Scientist: The target is an RNA polymerase sigma-70 factor of the sigma-E family, possibly just one domain of it.

Target sequence: MDGPTGFSDYVAQQRGALVRLAYLLAADRDAAEDLVQTALVRVWPRWERVSQGTNPHAYVRKVLLSVFLNARRRWSVREVLHPGLELEDTRNAYGHVDEADLMMRYLRQLPRRQRAVIVLRYYADLSEADIAEVLGCSPGTVKSQSAKALVKLRALLSVGTQLSRQVEGGR

Starting minibinder: KKKKKKKKKKLKLIKIYMKKIRKKIKKMEESDSDNPYEDAAEVLALLIIAAIVKEEIKEKAKKQ

Predicted structure:
């Protein structure tokens, strides 16, 4: 029995991309898996119609974002970083892995809509107009939320850089 | 004197770098990665840092 035609093939092909996107949004692996599962359950009964549309993956991504934005606080519960230990945990001479860990911690500090805008803009490479459609807001709001997010992330990176300099420079 | 040309060259390199990273994201979507979460976080971090550096360069160019 084929239930929704092509849904299993779509999931096999795109689940990895959806999980990566969900992880960047939720900043937690278990929450990311739950987001994707919830989104796919919602898409399942609509798949035949959606698959006949112009961009089924864009629709599924839109559902995923809706699930994320409607969730309350699940992704941040029990995520307690020891405030005095954040830099010790992620310091690295090469900077690549530590930068990713720090960035995820900083993304958690963004309001969820700003985080979604940043992830859609830079990871998913959506235009401001496409992001506005996904999030149900104006392109001007997307532009302002993106700018606010980058200002906040820039400030957070400056604090982290100062702490790294203090460790390296000593006296 | 060479500062203007150096800043424009940096902006071009950052744009090229961002495009290379975005191509990597598309390849990640087509294959199974050993570390899918860390890979995604790494590429997003690089793109955000590049975007911030790009904006800093633009702000400094305006002051000239």
């Amino acid at each position: 029995m084929d239930g929704p035609t092509g849904f299993s093939d779509y999931v096999a092909q795109q689940r990895g991309a959806l999980v990566r996107l969900a992880y960047l949004l939720a900043a937690d692996r278990d929450a990311a898996e739950d987001l994707v599962q919830t989104a796919l359950v919602r898409v399942w009964p609509r798949w035949e119609r959606v698959s006949q549309g112009t961009n089924p993956h864009a629709y599924v991504r839109k559902v995923l974002l809706s699930v994320f934005l409607n969730a309350r606080r699940r992704w941040s519960v029990r995520e307690v970083l020891h405030p005095g230990l954040e830099l010790e945990d992620t310091r690295n001479a090469y900077g690549h892995v530590d930068e990713a860990d720090l960035m995820m911690r900083y993304l958690r500090q963004l309001p969820r809509r700003q985080r979604a805008v940043i992830v859609l803009r830079y990871y998913a490479d959506l235009s401001e107009a496409d992001i506005a459609e996904v999030l149900g807001c104006s392109p001007g709001t997307v532009k302002s939320q993106s700018a606010k997010a980058l200002v906040k992330l820039r400030a957070l990176l400056s604090v982290g850089t100062q702490l790294s300099r203090q460790v390296e420079g000593g006296r | 004197k060479k500062k203007k040309k150096k800043k424009k060259k940096k902006l071009k390199l950052i744009k090229i770098y961002m495009k290379k990273i975005r191509k990597k994201i598309k390849k990640m979507e087509e294959s199974d990665s050993d570390n899918p979460y860390e890979d995604a976080a790494e590429v997003l971090a690089l793109l955000i840092i590049a975007a911030i550096v790009k904006e800093e360069i633009k702000e400094k160019a305006k002051k000239q």

Colleague: Every structure and effect here is a computed prediction, and none comes from a binding measurement.

Scientist: What happens when the binder takes Ala40Met and Ala41Ile?

Colleague: That mutant is predicted to diminish binding. Both positions lie in the binder's second helix. Met40 touches the same target residues as the alanine, Arg20, Leu24 and Tyr123, while Ile41 adds Tyr23 to its contacts with Ala100 and Met104. However, the binder's Met28 loses hold of Arg20. The added bulk may disturb a close fit, though either replacement could be responsible.

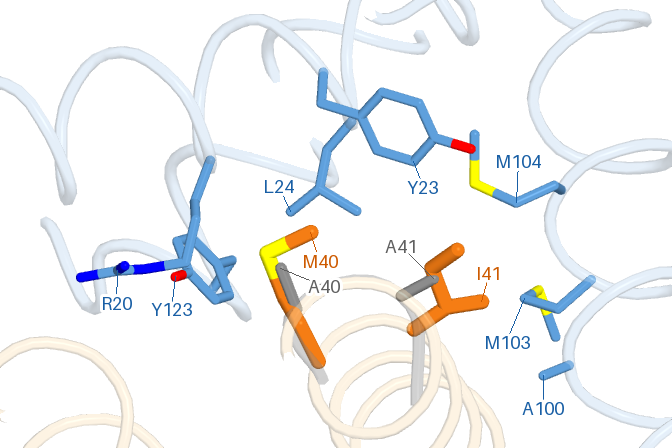
Ala40Met and Ala41Ile, with old side chains in gray, new ones in orange, and target residues including Arg20, Tyr23 and Met104 in blue. Throughout, dashed lines are the polar contacts of just the one model drawn; the text counts only contacts that most of the models share.

Scientist: How about Glu29Met with Ile49Tyr?

Colleague: Predicted binding is essentially unchanged. Tyr49 rests against the target's Glu99 and Leu157, where isoleucine only grazed Leu157. In the first helix, Met29 gives up the glutamate's contact with target Ala17, and the binder's Arg22 loses its salt bridge to Asp125. Gains and losses may cancel, and the starting design remains the running best.

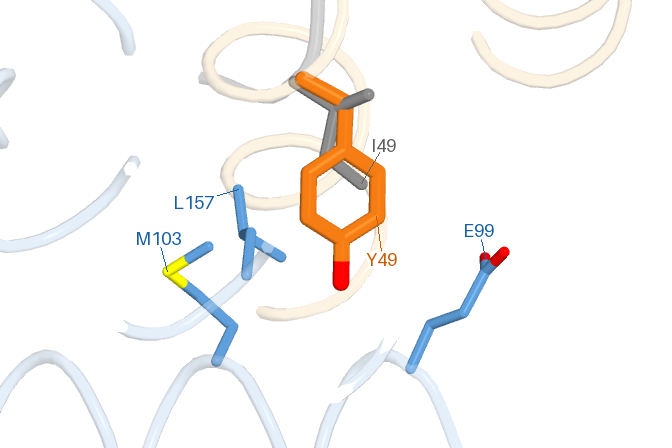
Ile49Tyr beside the target's Glu99, Met103 and Leu157.

Scientist: And Ala51Met on its own?

Colleague: It is expected to be a weaker binder. Methionine meets the target's Tyr122, just as alanine does, but the binder's Leu47 loses that ring and Leu44 loses Tyr123. I infer that the longer side chain unsettles its neighbors' packing against the two tyrosines.

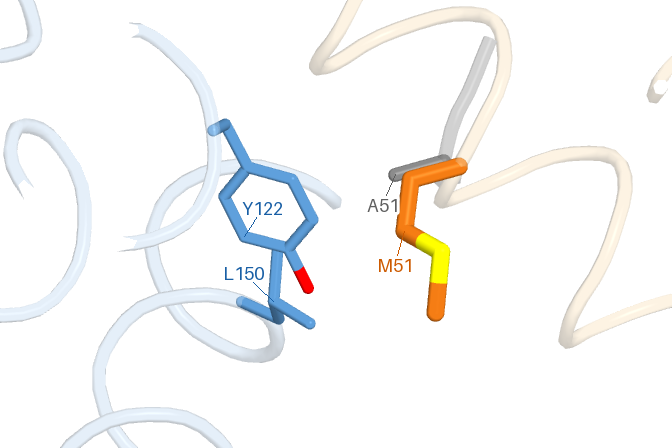
Ala51Met with the target's Tyr122 and Leu150.

Scientist: What do Ile25Trp and Ala40Leu do together?

Colleague: Predicted binding is much weaker. The original Ile25 and Ala40 both lie against the target's Tyr123, one from each binder helix. Enlarging both could crowd that spot, but the mutant has no reliable bound arrangement, so there are no new contacts to check the idea against.

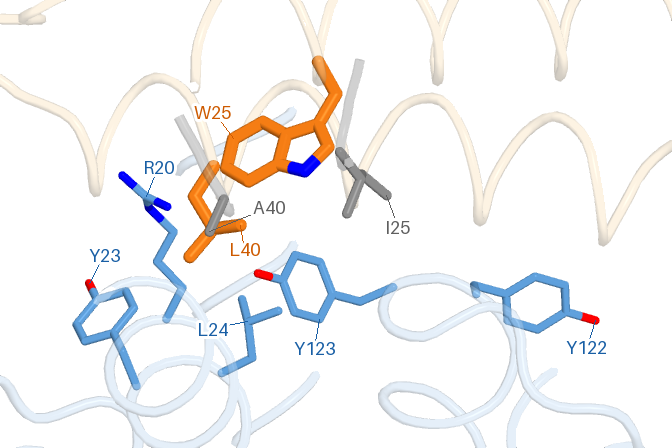
Ile25Trp and Ala40Leu with target residues including Arg20, Leu24 and Tyr123.

Scientist: What about Pro36Ser, near the start of the second helix?

Colleague: It makes little difference to predicted binding. Serine keeps the proline's contact with the target's Arg20, and only the binder's Glu29 slips away from Ala17. The proline ring seems dispensable, but the running best stays as it is.

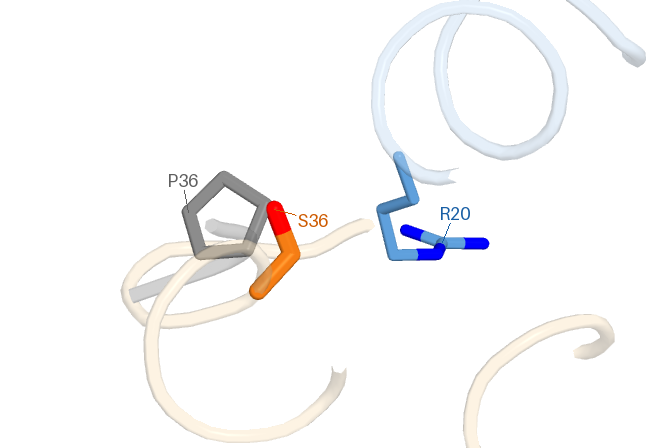
Pro36Ser next to the target's Arg20.

Scientist: Suppose the binder gets Met18Phe and Leu47Phe.

Colleague: That is predicted to diminish binding sharply. In the running best, Leu47 leans on the target's Tyr122, and Met18 brushes it from the first helix. Two rigid rings may not fit there, although the mutant's placement is too uncertain to show a clash or single out either one.

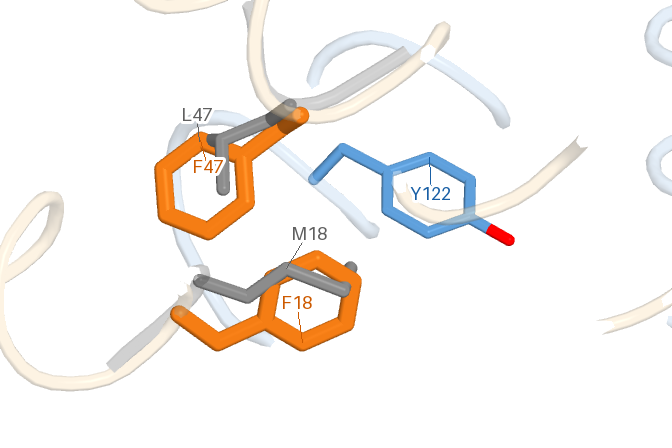
Met18Phe and Leu47Phe with the target's Tyr122.

Scientist: How does Glu42Arg with Leu44Gln fare?

Colleague: The mutant is expected to be a weaker binder, and it sits differently on the target. Leu44 nestles among the target's Leu24, Tyr122 and Tyr123. Gln44 leaves them and hydrogen-bonds to the backbone of Met103 and Leu107. Arg42 finds no lasting partner, where glutamate only skimmed Ala100. A polar amide probably suits the leucine's greasy site poorly, though the two replacements aren't separated.

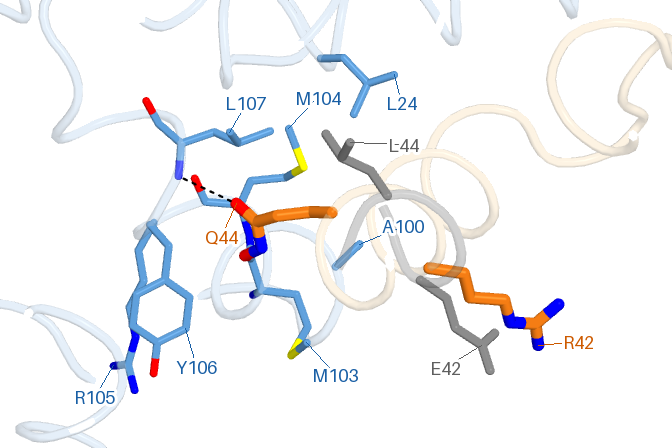
Glu42Arg and Leu44Gln with target residues including Leu24, Met103 and Leu107.

Scientist: And Ile25Arg with Ala45Tyr?

Colleague: This pair is predicted to boost binding, and the mutant becomes the running best. Arg25 keeps the isoleucine's contact with the target's Tyr123 and adds a hydrogen bond to its backbone. Ala45 touched only target Met103, whereas Tyr45 also spreads over Glu99, Leu102 and Leu157. The binder's Leu44 gains Met103 and Leu107 too. Both the new polar link and the ring's wider coverage could contribute.

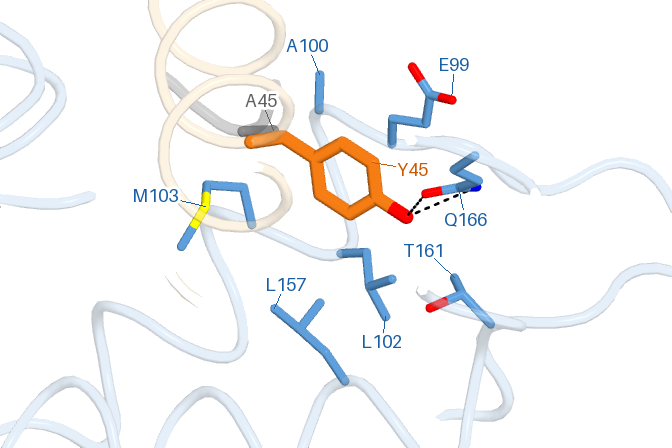
Ala45Tyr among target residues including Glu99, Leu102, Met103 and Leu157.

Scientist: Building on that, what do Met28Leu and Tyr37Leu do?

Colleague: Predicted binding is stronger, so both are carried into the running best. Leu28 still lies against the target's Arg20, without the backbone hydrogen bond Met28 made. Leu37 loses the tyrosine's hydrogen bond to target Glu33, keeps Val19, Tyr23 and Arg29, and adds Arg20. Arginine has a nonpolar stem, so snug packing along it may outweigh those bonds, but the contacts don't settle that.

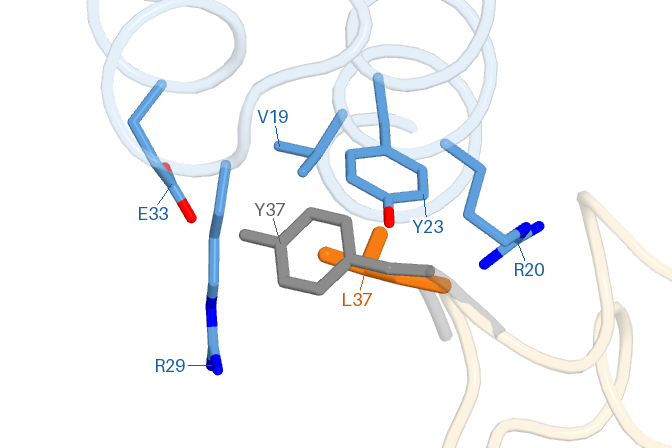
Tyr37Leu with the target's Val19, Arg20, Tyr23, Arg29 and Glu33.

Scientist: What if that Leu28 changes again, as Leu28Trp, along with Val43Leu?

Colleague: We expect a weaker binder than the running best. Trp28 reaches the target's Tyr123 as well as Arg20, and Leu43 touches Tyr123 as valine does. Meanwhile, the binder's Arg25 loses its hydrogen bond to that tyrosine's backbone. Extra bulk around Tyr123 may displace the arginine.

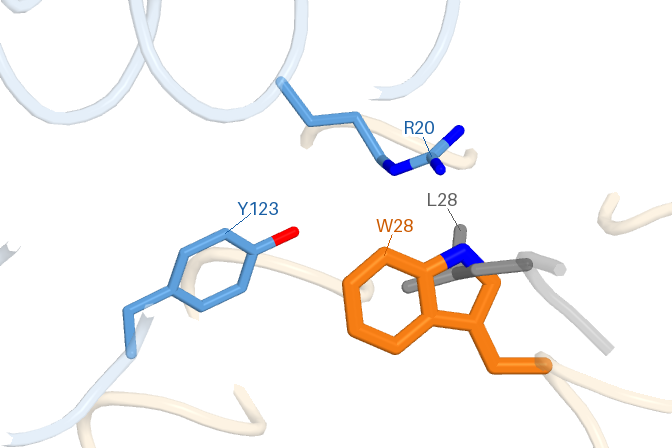
Leu28Trp with the target's Arg20 and Tyr123.

Scientist: How do Ala40Val and Leu44Phe compare?

Colleague: They are predicted to diminish binding. Val40 trades the target's Tyr123 for Tyr23 and Leu24. Phe44 reaches Ile118 and Val119 but lets go of Tyr122, as does the binder's Leu47. Both replacements are hydrophobic, so shape is the likelier problem, perhaps because it pulls the helix off Tyr122.

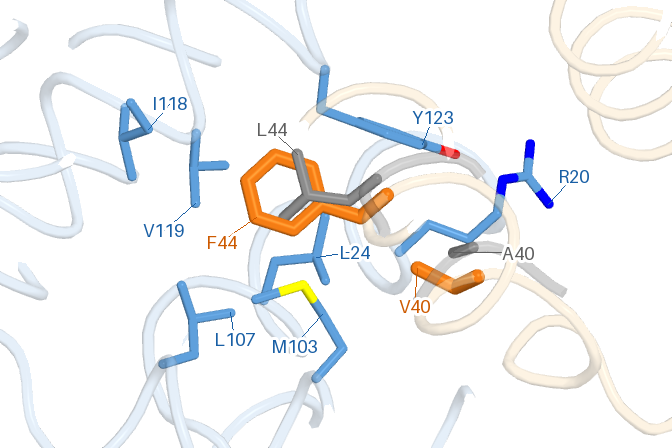
Ala40Val and Leu44Phe with target residues including Leu24, Ile118, Val119 and Tyr123.

Scientist: What does Ile49Ala do alone?

Colleague: Predicted binding holds about level, and the running best keeps its isoleucine. Ile49 now rests on the target's Leu157, which alanine hardly reaches, while the binder's Ile48 picks up Met103 in the mutant. With the earlier mutant carrying tyrosine here also neutral, position 49 looks tolerant.

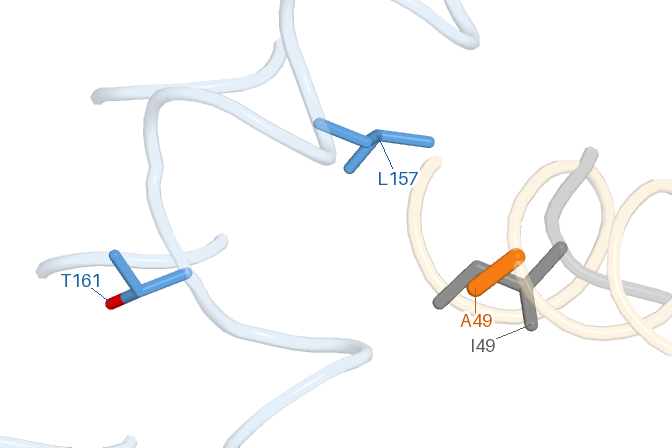
Ile49Ala near the target's Leu157 and Thr161.

Scientist: And Ala40Ser combined with Val43Leu?

Colleague: The mutant is expected to bind about as well as the running best, and isn't kept. Ser40 preserves the alanine's contacts with the target's Arg20 and Tyr123, suggesting that smallness is what matters there. Leu43 stays on Tyr123, and the binder's Arg25 again loses its hydrogen bond. So that loss may follow from Val43Leu, and it needn't explain why the Leu28Trp mutant fell behind.

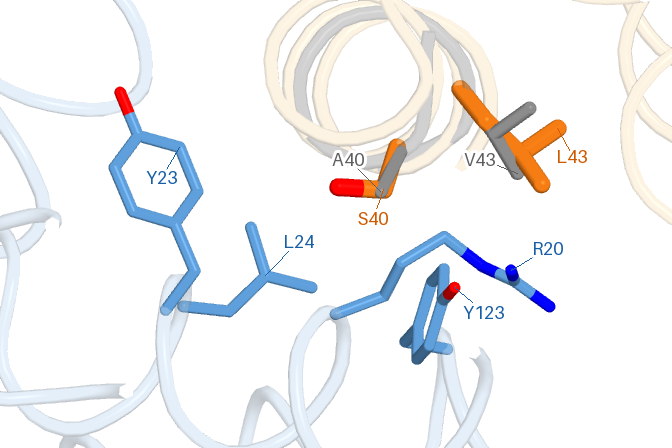
Ala40Ser and Val43Leu with the target's Arg20, Tyr23, Leu24 and Tyr123.

Scientist: What comes of Leu44Ser and Glu59Pro?

Colleague: Predicted binding is far weaker, with no dependable model of the complex. Serine is too small and polar to replace Leu44 among the target's Leu24, Met103, Leu107, Tyr122 and Tyr123. Proline removes the charge behind Glu59's salt bridge to target Arg154 and tends to break helices. Either could account for the drop.

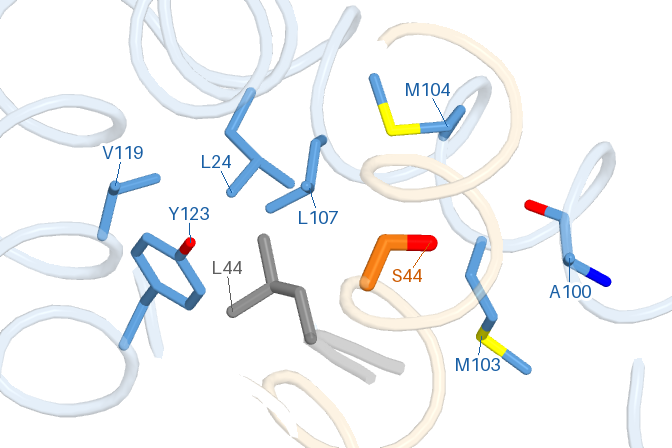
Leu44Ser with target residues including Leu24, Met103, Leu107 and Tyr123.

Scientist: How about Leu28Ile and Ala41Phe?

Colleague: That mutant is expected to be a much weaker binder. Ile28 keeps the contact with the target's Arg20. Phe41 extends beyond the alanine's partners, Ala100 and Met104, to Tyr23, Leu24, Met103 and Leu107, while the binder's Leu44 loses Leu24. The ring may be competing for the leucine's space, though Ile28 could share the blame. Touching more residues doesn't guarantee a better fit.

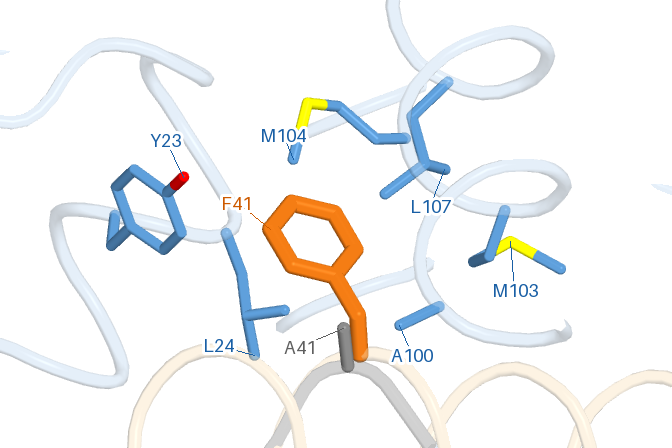
Ala41Phe among the target's Tyr23, Leu24, Ala100, Met103, Met104 and Leu107.

Scientist: What about Arg25Pro with Val43Ile?

Colleague: These are predicted to diminish binding greatly, and the binder shifts position. Ile43 still meets the target's Tyr123, but Pro25 loses the arginine's hydrogen bond and makes no stable contact. The binder's Leu28 also leaves Arg20. Since that bond was lost earlier at little predicted cost, I suspect proline distorts the first helix, though its effect isn't isolated.

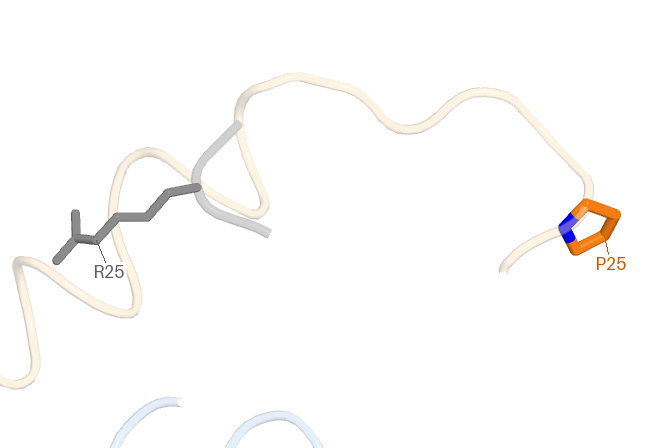
Arg25Pro, with the old binder overlaid on the new pose and no target residue near enough to draw.

Scientist: And Leu47Ala by itself?

Colleague: It is predicted to boost binding, and becomes the running best. Alanine still touches the target's Tyr122, and the binder's Ile48 gains Met103 and Ile118. The smaller side chain may let the helix settle more closely, which would also fit the poor showing of the mutant with phenylalanine here. The gain comes despite the binder's Glu38 nearing the similarly charged Asp98.

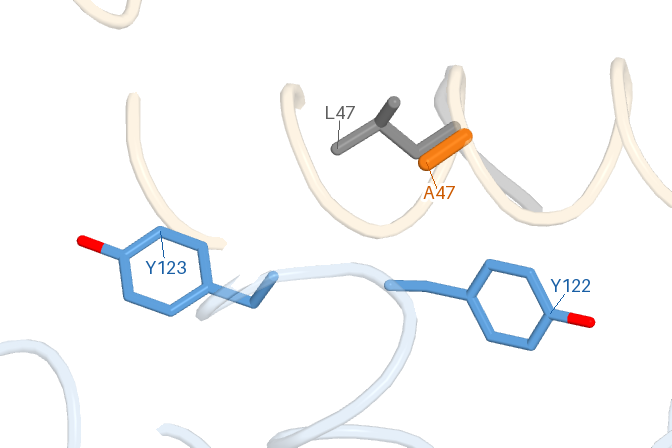
Leu47Ala beside the target's Tyr122 and Tyr123.

Scientist: Which design comes out best overall?

Colleague: That last mutant, which carries Ile25Arg, Met28Leu, Tyr37Leu, Ala45Tyr and Leu47Ala. It is expected to be a much stronger binder than the starting design, and its interface is modelled with confidence.

Final sequence: KKKKKKKKKKLKLIKIYMKKIRKKRKKLEESDSDNPLEDAAEVLYLAIIAAIVKEEIKEKAKKQ

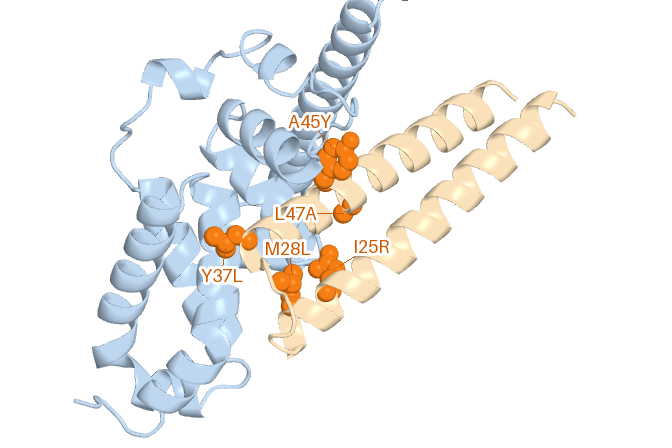
The whole final complex, with the target in pale blue, the binder in pale orange, and side chains that differ from the start as orange spheres.

Scientist: So what does this target want from a binder?

Colleague: The predictions favor a closely fitting, mostly nonpolar helix. At its center, the binder's Leu44 and Ile48 cover a patch formed by the target's Leu24, Met103, Leu107, Ile118, Tyr122 and Tyr123. Around them, they favor small side chains: alanine or serine at binder position 40, and alanine at 41, 47 and 51. Position 45 has room for a tyrosine reaching toward target Glu99 and Leu157.

At one end, they favor binder leucines at 28 and 37 against the target's Arg20, with Arg25 nearby bonding to the backbone of Tyr122 and Tyr123. Those replacements and Tyr45 arrived in pairs, so their individual worth is uncertain. At the other end, the binder's Glu56 and Glu59 form salt bridges with target Arg154. Positions 36 and 49 appear forgiving.

The predictions argue against bulk at 40, 41, 47 and 51, polar or aromatic replacements at 44, and proline at 25 or 59. Much of that evidence also comes from paired replacements. The clearest single cases are 47 and 51, where alanine does better against the target's Tyr122 than the larger side chain.